Client: The target is a bacterial acetyltransferase: MTANVERASRPDAAGAEHRESARFEIRRLARADIPELIDLCREHAVYEGAIYEETGQADRLADALFGAAPSLHGWFVLQSGAACGFMTATIDFATWTARSFVHMDCLYLRPEARGKGAGRALIASLRDFARQRDCDLIQWQTPPSNELGIRFYDGIGAVNKPKLRYFLNV

The starting minibinder is: SLRARLRDARRHYDRSDFDKDSQSGKDLRLALFYLIRALFGSNSAEYNRYFDRIIEEFTRESMKQIIRELEAAVRAAEQ

In silico complex, binder last:
Amino acid sequence: MTANVERASRPDAAGAEHRESARFEIRRLARADIPELIDLCREHAVYEGAIYEETGQADRLADALFGAAPSLHGWFVLQSGAACGFMTATIDFATWTARSFVHMDCLYLRPEARGKGAGRALIASLRDFARQRDCDLIQWQTPPSNELGIRFYDGIGAVNKPKLRYFLNV
Amino acid sequence: SLRARLRDARRHYDRSDFDKDSQSGKDLRLALFYLIRALFGSNSAEYNRYFDRIIEEFTRESMKQIIRELEAAVRAAEQ
């Protein structure tokens, strides 16, 4: 997964309009969540116009999330006990600083969860995770066409830098 | 309900600019996703064939034909 995906529109404006937000719970993924995670990944891919091939993702995701040395970390955002979005991240390493950083791989909200604070709640959880892992930086990518996502990321104070992402098959 | 999903898909079709990267294009694909999953389940042969068509050709004419087919499937499922 290369880019962060569609997100709720800009975060709720504190002080300008303080409506009661939908009640969202953020929690870490558990092994029992894998079927629902795969459904959300498929939905996410369809939303972005990409093919989602079922080629053993359940087993590979289980190993990545819950194996002896997890390489992937994940959260659901829930509304009334039902997942309405998810976020995944990895820990990566920057050679120049010799420091680990968090890479956010996916961030997806169903349309009905957008504009109600769910995206900010997920980002807050990711910041907490980063601090617990002694990371002071989170990085991610999004396509330039992701206008809603970019507006949200700018609104939380993230800074973008242009780069080309290269892909080479092996 | 299937009728509600069909109405939602038609609404998004009417609003779409058929740009695959625009918000209205993404919303249409998601509305179709929910309807197709409700009709055929996830990862069925019908589901996969519909999404191959949607990904391959995201145009007004192709989506109109798909919606006509889904409309017929909804009517069949209600009988």
């Amino acid at each position: 997964m290369t880019a962060n995906v569609e997100r709720a529109s800009r975060p709720d404006a504190a002080g300008a309009e303080h409506r009661e937000s939908a009640r969202f719970e953020i929690r870490r993924l558990a092994r029992a969540d894998i079927p629902e995670l795969i459904d959300l990944c498929r939905e996410h891919a369809v939303y972005e116009g990409a093919i989602y091939e079922e080629t053993g993702q359940a087993d590979r995701l289980a190993d990545a999330l819950f194996g002896a040395a997890p390489s992937l970390h994940g959260w659901f955002v829930l509304q009334s006990g039902a997942a309405c979005g998810f976020m995944t991240a990895t820990i990566d390493f920057a050679t120049w600083t010799a420091r680990s950083f968090v890479h956010m791989d996916c961030l997806y909200l169903r349309p009905e969860a957008r504009g109600k604070g769910a995206g900010r709640a997920l980002i807050a959880s990711l910041r907490d995770f980063a601090r617990q892992r002694d990371c002071d930086l989170i990085q991610w990518q999004t396509p330039p066409s992701n206008e809603l996502g970019i507006r949200f990321y700018d609104g939380i104070g993230a800074v973008n830098k242009p780069k080309l992402r290269y892909f080479l098959n092996v | 309900s299937l009728r509600a999903r069909l109405r939602d898909a038609r609404r998004h079709y009417d609003r779409s600019d058929f740009d695959k990267d625009s918000q209205s294009g993404k919303d249409l694909r998601l509305a179709l996703f929910y309807l197709i999953r409700a009709l055929f389940g996830s990862n069925s042969a019908e589901y996969n064939r519909y999404f191959d068509r949607i990904i391959e050709e995201f145009t007004r004419e192709s989506m109109k034909q798909i919606i006509r087919e889904l409309e017929a499937a909804v009517r069949a499922a209600e009988q």

Consultant: All structures and outcomes here are computed predictions, not measurements.

Client: What happens with I to V at binder position 55?

Consultant: I55, in helix 3, rests on target G49 and I51. Predicted binding is improved. Valine keeps both contacts and adds target V46 and A50, so the shorter side chain probably fits more snugly. This design becomes the parent.

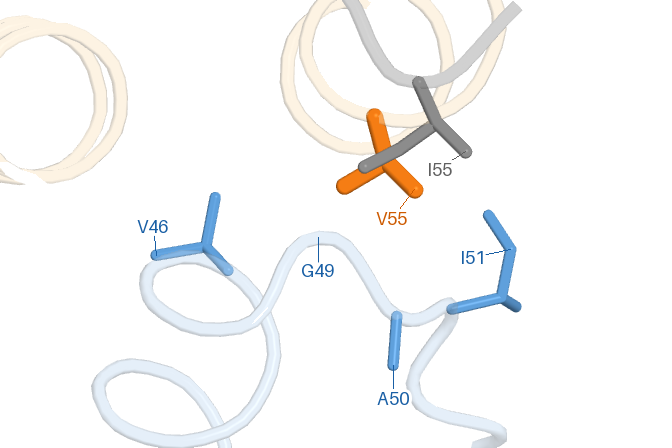
I to V at position 55, with the old side chain gray, the new one orange, and target V46, G49, A50 and I51 blue. Here and below, any dashes link polar atoms that lie close in one sampled model; the text counts only contacts that most of the models share.

Client: How about Q to E at position 23, K to S at 26, R to K at 37 and N to L at 43?

Consultant: The old residues touch, respectively, target Y47, Y47 and E48, D39, and R42. Predicted binding is greatly reduced. No reliable bound arrangement emerges, and no single change can be blamed.

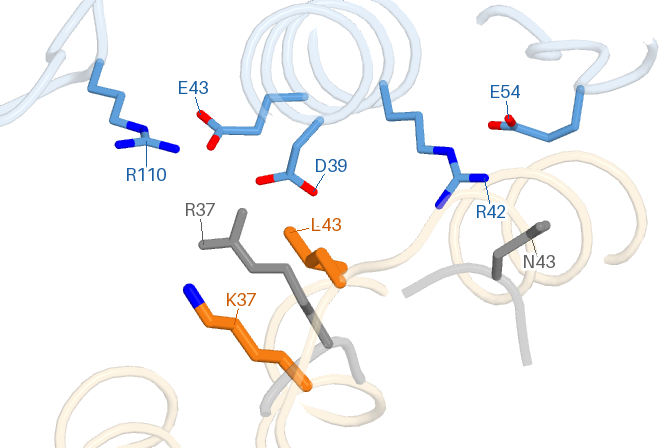
R to K at position 37 and N to L at 43, overlaid on the parent's pose near target D39 and R42.

Client: And N to R at position 48?

Consultant: N48, in helix 3, has no lasting target contact. The modelled interface deteriorates. Arginine has none either, but binder Y47 loses its hydrogen bond to target R42, and binder F51 leaves target R42 and Y52, suggesting an indirect effect.

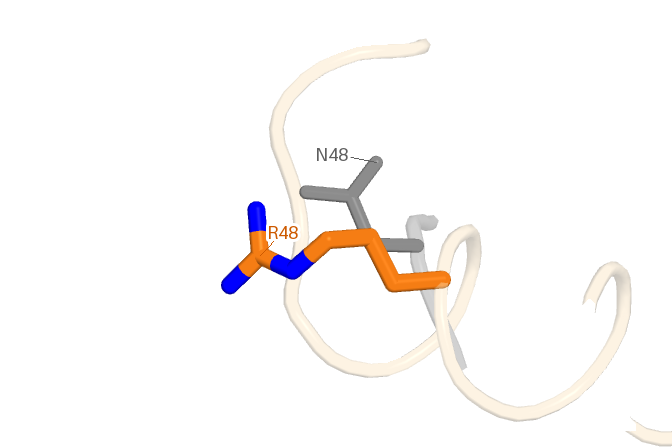
N to R at position 48, with no target residue nearby.

Client: What does R to F at position 29 do?

Consultant: R29, in helix 2, hydrogen-bonds to the backbone of target V46 and Y47 and lies against V46 and G49. The change is expected to reduce affinity sharply. The binder's placement becomes uncertain, probably because phenylalanine cannot donate those bonds.

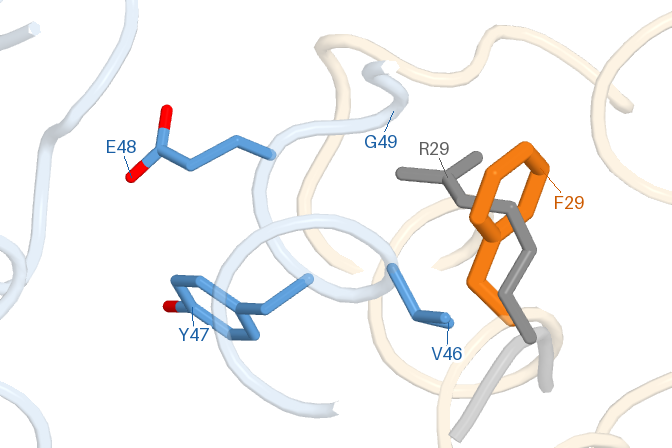
R to F at position 29, beside target V46, Y47 and G49.

Client: What about L to E at position 30?

Consultant: L30 nestles against target E43, Y47 and P111. Predicted binding is strongly reduced. No dependable pose remains, plausibly because a charged group replaces nonpolar packing beside the target's acidic E43.

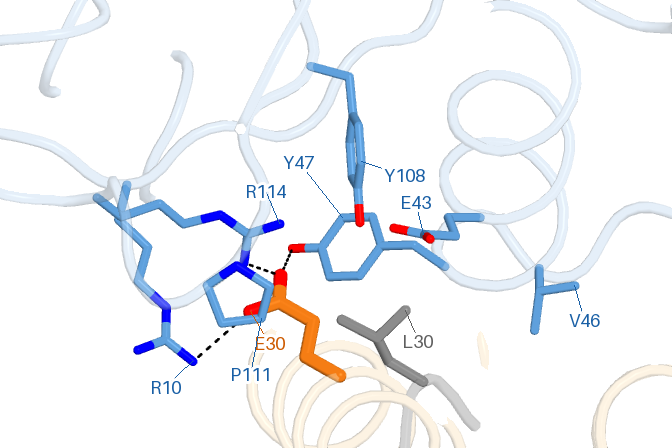
L to E at position 30, near target E43, Y47 and P111.

Client: And Y to F at position 34?

Consultant: Y34, in helix 2, touches target E43 and hydrogen-bonds to it. The modelled interface deteriorates badly. Phenylalanine keeps the packing but loses the bond, and helix 3 sheds contacts with target R42 and I51. The hydroxyl appears to be an anchor.

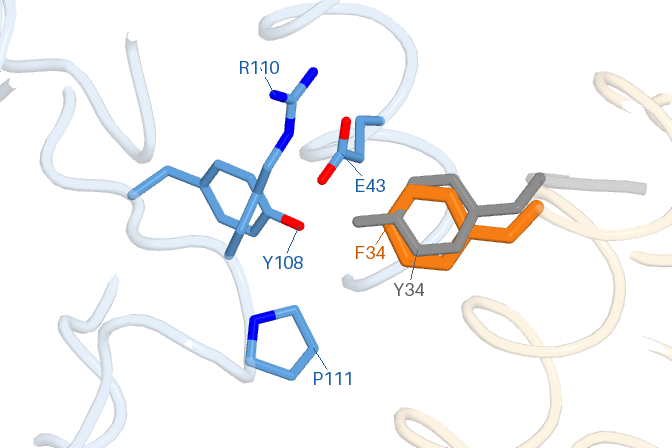
Y to F at position 34, beside target E43 and R110.

Client: How does R to V at position 29 fare?

Consultant: The parent's arginine holds the target backbone at V46 and Y47. Predicted binding is greatly reduced, with no trustworthy pose. Both a small and a large nonpolar replacement fall short, suggesting that arginine's reach and hydrogen bonds matter.

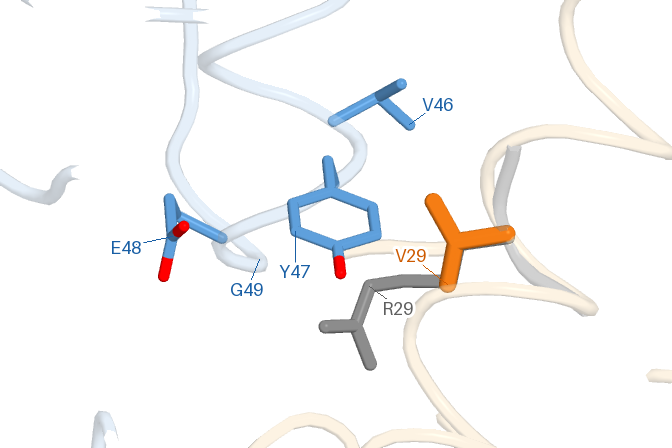
R to V at position 29, overlaid on the parent's pose near target V46 and Y47.

Client: What about R to A at position 37?

Consultant: R37, in helix 2, forms a salt bridge with target D39, close to the target's similarly charged R110. This is expected to reduce affinity severely. The binder cannot be placed confidently; a positive charge beside this acidic patch probably outweighs the repulsion.

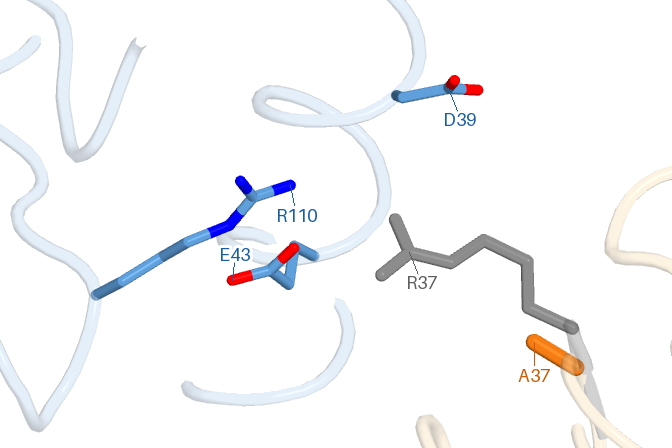
R to A at position 37, near target D39, E43 and R110.

Client: Suppose we combine D to N at position 21, Q to E at 23, F to V at 33 and F to Y at 51?

Consultant: D21 grazes target S145, and Q23 bonds to target Y47. F33 covers target R42, E43 and V46; F51 covers target R42, V46, I51 and Y52. The modelled interface deteriorates greatly. N21 and E23 keep their partners, V33 retains only target V46, and Y51 bonds to the backbone of target R42 and Y52. These contacts single out no cause.

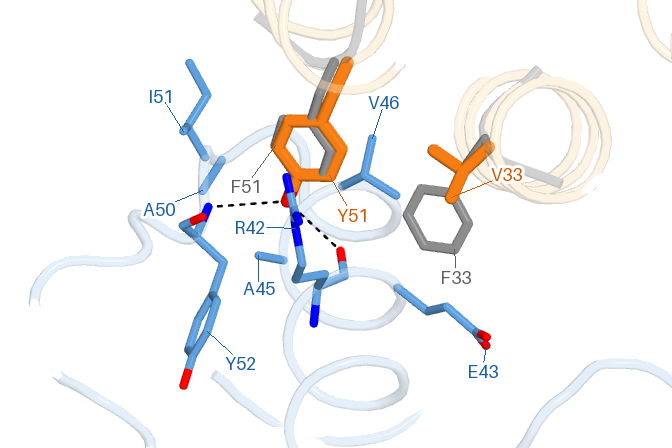
F to Y at position 51 and F to V at 33, near target R42, V46 and Y52.

Client: And K to L at position 26?

Consultant: K26, in helix 2, lies along target Y47 and pairs with target E48. Predicted binding is sharply reduced. The pose becomes unreliable, likely because leucine offers packing but no salt bridge.

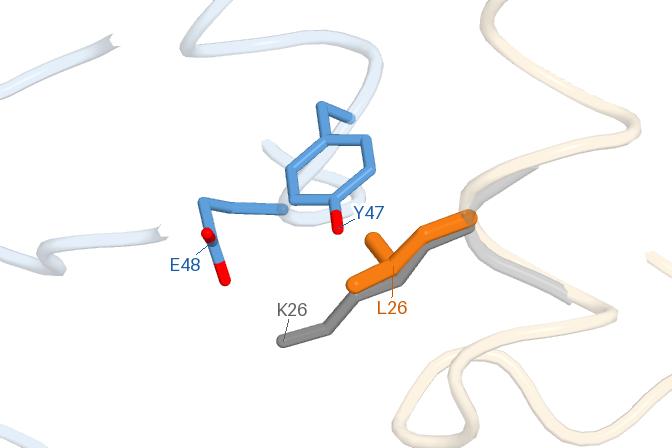
K to L at position 26, overlaid on the parent's pose beside target Y47 and E48.

Client: What does S to F at position 42 do?

Consultant: This loop serine hydrogen-bonds to target D39. The change is expected to reduce affinity. Phenylalanine leans on target D39 and R42 while helix 3 loses contacts, so the added packing apparently does not repay the lost bond.

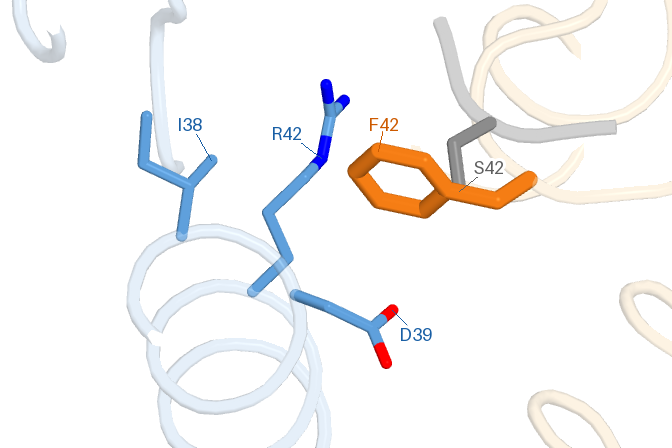
S to F at position 42, near target D39 and R42.

Client: How about N to Y at position 43?

Consultant: N43, in the same loop, touches and hydrogen-bonds to target R42. The modelled interface deteriorates severely. Tyrosine meets target E54 instead, and helix 3 loses contacts with target R42 and I51. The bulky ring may shift the loop.

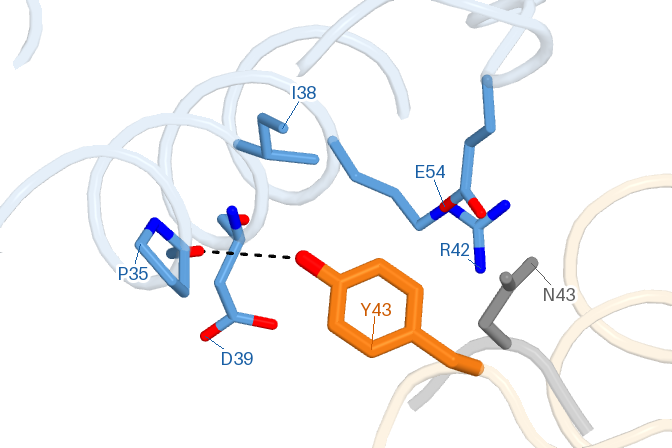
N to Y at position 43, near target R42 and E54.

Client: What about F to A at position 33, R to K at 37, N to D at 43 and D to N at 52?

Consultant: F33 covers target R42, E43 and V46; the others touch target D39, R42 and I51, respectively. Predicted binding is essentially unchanged, and the parent stays. A33 and N52 only graze the target and D43 lets go, while K37 bridges to target D39 and E43. Either the lost contacts are dispensable or the changes offset one another.

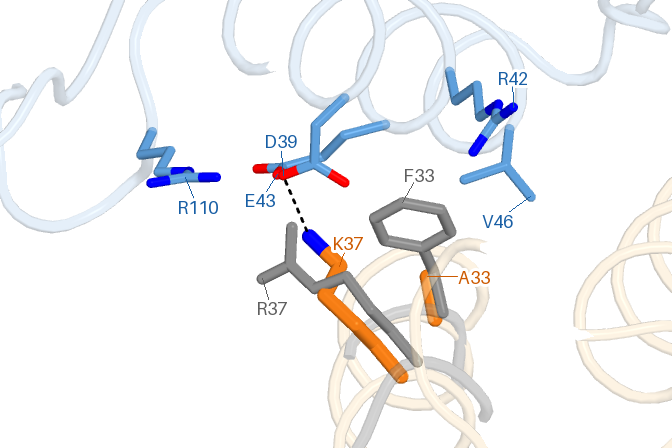
R to K at position 37 and F to A at 33, near target D39, E43 and V46.

Client: And Q to E at position 23, Y to R at 34, S to T at 42 and V to A at 55?

Consultant: The first three hydrogen-bond to target Y47, E43 and D39, respectively, while V55 sits against target V46 and G49 through I51. Predicted binding is greatly reduced. E23 pairs with target R7, and R34 with target E43 and E112, but T42 merely brushes target R42 and A55 loses its hold. New salt bridges apparently cannot replace the original fit, though no change is isolated.

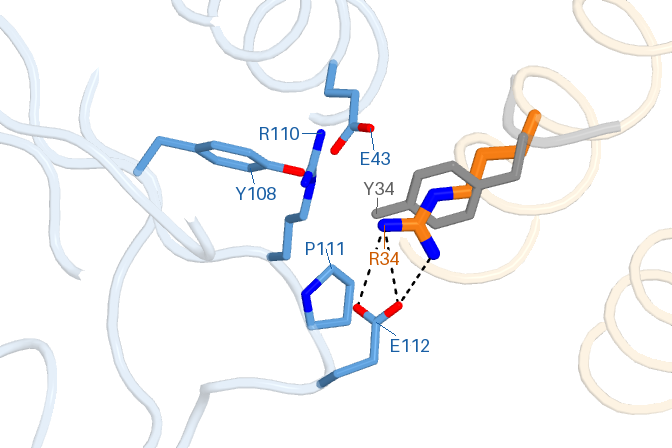
Y to R at position 34, near target E43, R110 and E112.

Client: What happens with D to E at position 19, R to K at 37, F to Y at 51 and D to V at 52?

Consultant: D19 has no stable target contact, R37 pairs with target D39, F51 covers target R42, V46, I51 and Y52, and D52 touches target I51. The combination is expected to enhance affinity and becomes the parent. Y51 bonds to the backbone of target Y52, and binder K20 to that of target G49; E19, K37 and V52 contact little or nothing. The new bonds may help, but Y51 also appears in an earlier, much poorer design and cannot take sole credit.

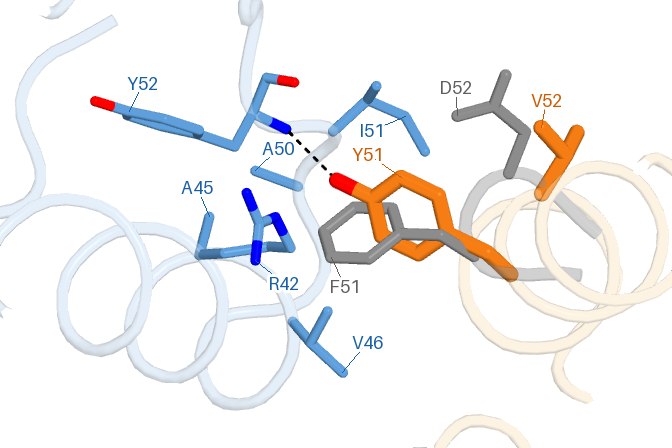
F to Y at position 51 and D to V at 52, near target V46, I51 and Y52.

Client: How about S to G at position 62?

Consultant: S62, in helix 4, makes no consistent target contact. The modelled interface improves, and the change is carried forward. Glycine also stays clear, but binder Y51 gains a bond to the backbone of target R42 and binder R29 regains packing against target V46, while binder K20 loses its bond. A subtle repositioning may be responsible.

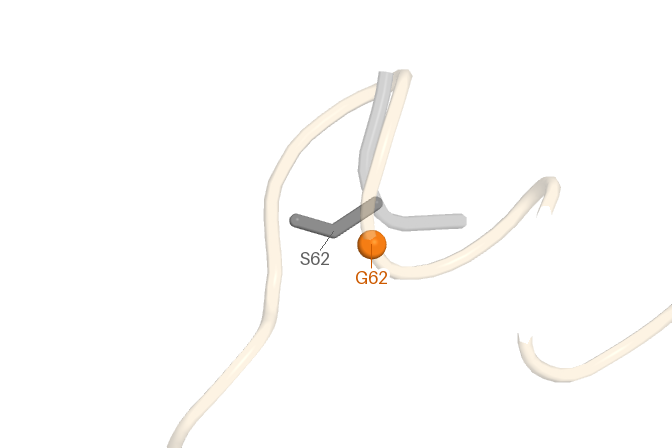
S to G at position 62, with no target residue nearby.

Client: What does L to E at position 30 do in this parent?

Consultant: L30 still rests on target E43, Y47 and P111. Predicted binding is again strongly reduced. This time glutamate bonds to target Y108 and pairs with target R114, yet these gains probably cannot repay partly burying a charge.

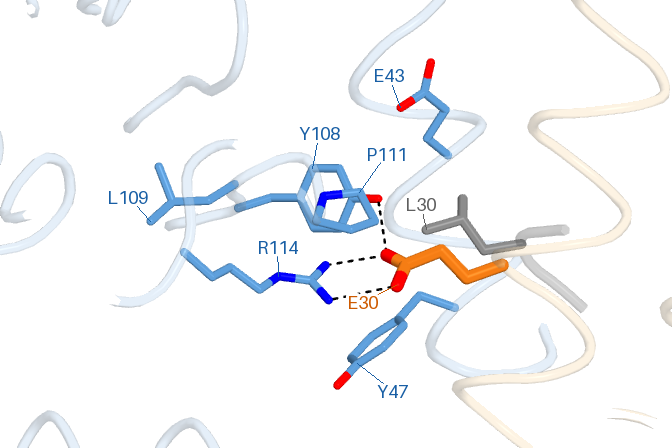
L to E at position 30, near target Y47, Y108 and R114.

Client: And N to R at position 48 in this parent?

Consultant: N48 still has no settled partner on the target. Predicted binding is improved, and the change is kept. Arginine finds no partner either, so the contacts do not explain why the outcome differs between parents.

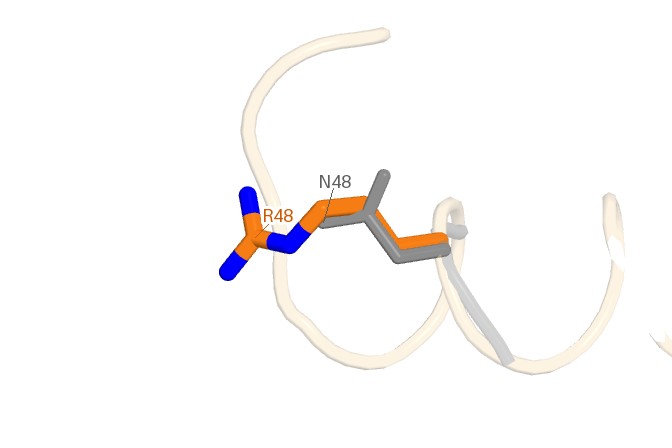
N to R at position 48, with no target residue close enough to show.

Client: Which design is best overall?

Consultant: That one, with predicted binding greatly improved over the start. It carries E19, K37, R48, Y51, V52, V55 and G62: SLRARLRDARRHYDRSDFEKDSQSGKDLRLALFYLIKALFGSNSAEYRRYYVRIVEEFTREGMKQIIRELEAAVRAAEQ

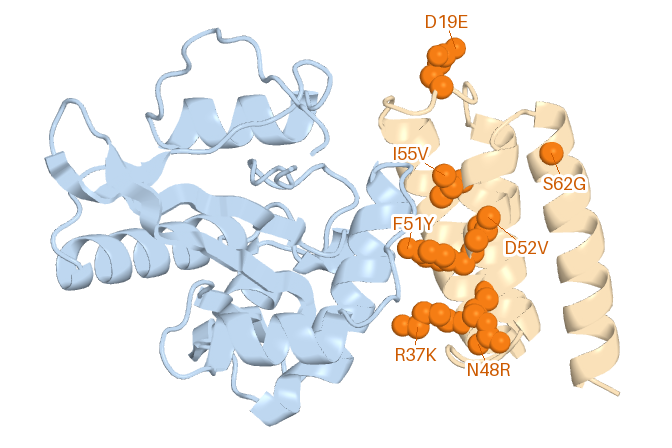
The final complex, with the target pale blue, the binder pale orange and changed side chains as orange spheres.

Client: What does this target want from a binder?

Consultant: The predictions favor two helices gripping the target from D39 to Y52. Binder helix 2 supplies K26 for a salt bridge, R29 for backbone hydrogen bonds, nonpolar L30 for packing, the Y34 hydroxyl for target E43, and a positive residue at 37 near target D39. On helix 3, they favor compact V55 and an aromatic at 51 against target V46 and I51, with tyrosine able to add backbone bonds.

They disfavor nonpolar replacements at binder positions 26, 29 and 37, glutamate at 30, losing the hydroxyl at 34, and bulky rings at 42 or 43. Glutamate at 23 is suspect but never isolated, and the effect of arginine at 48 depends on the parent.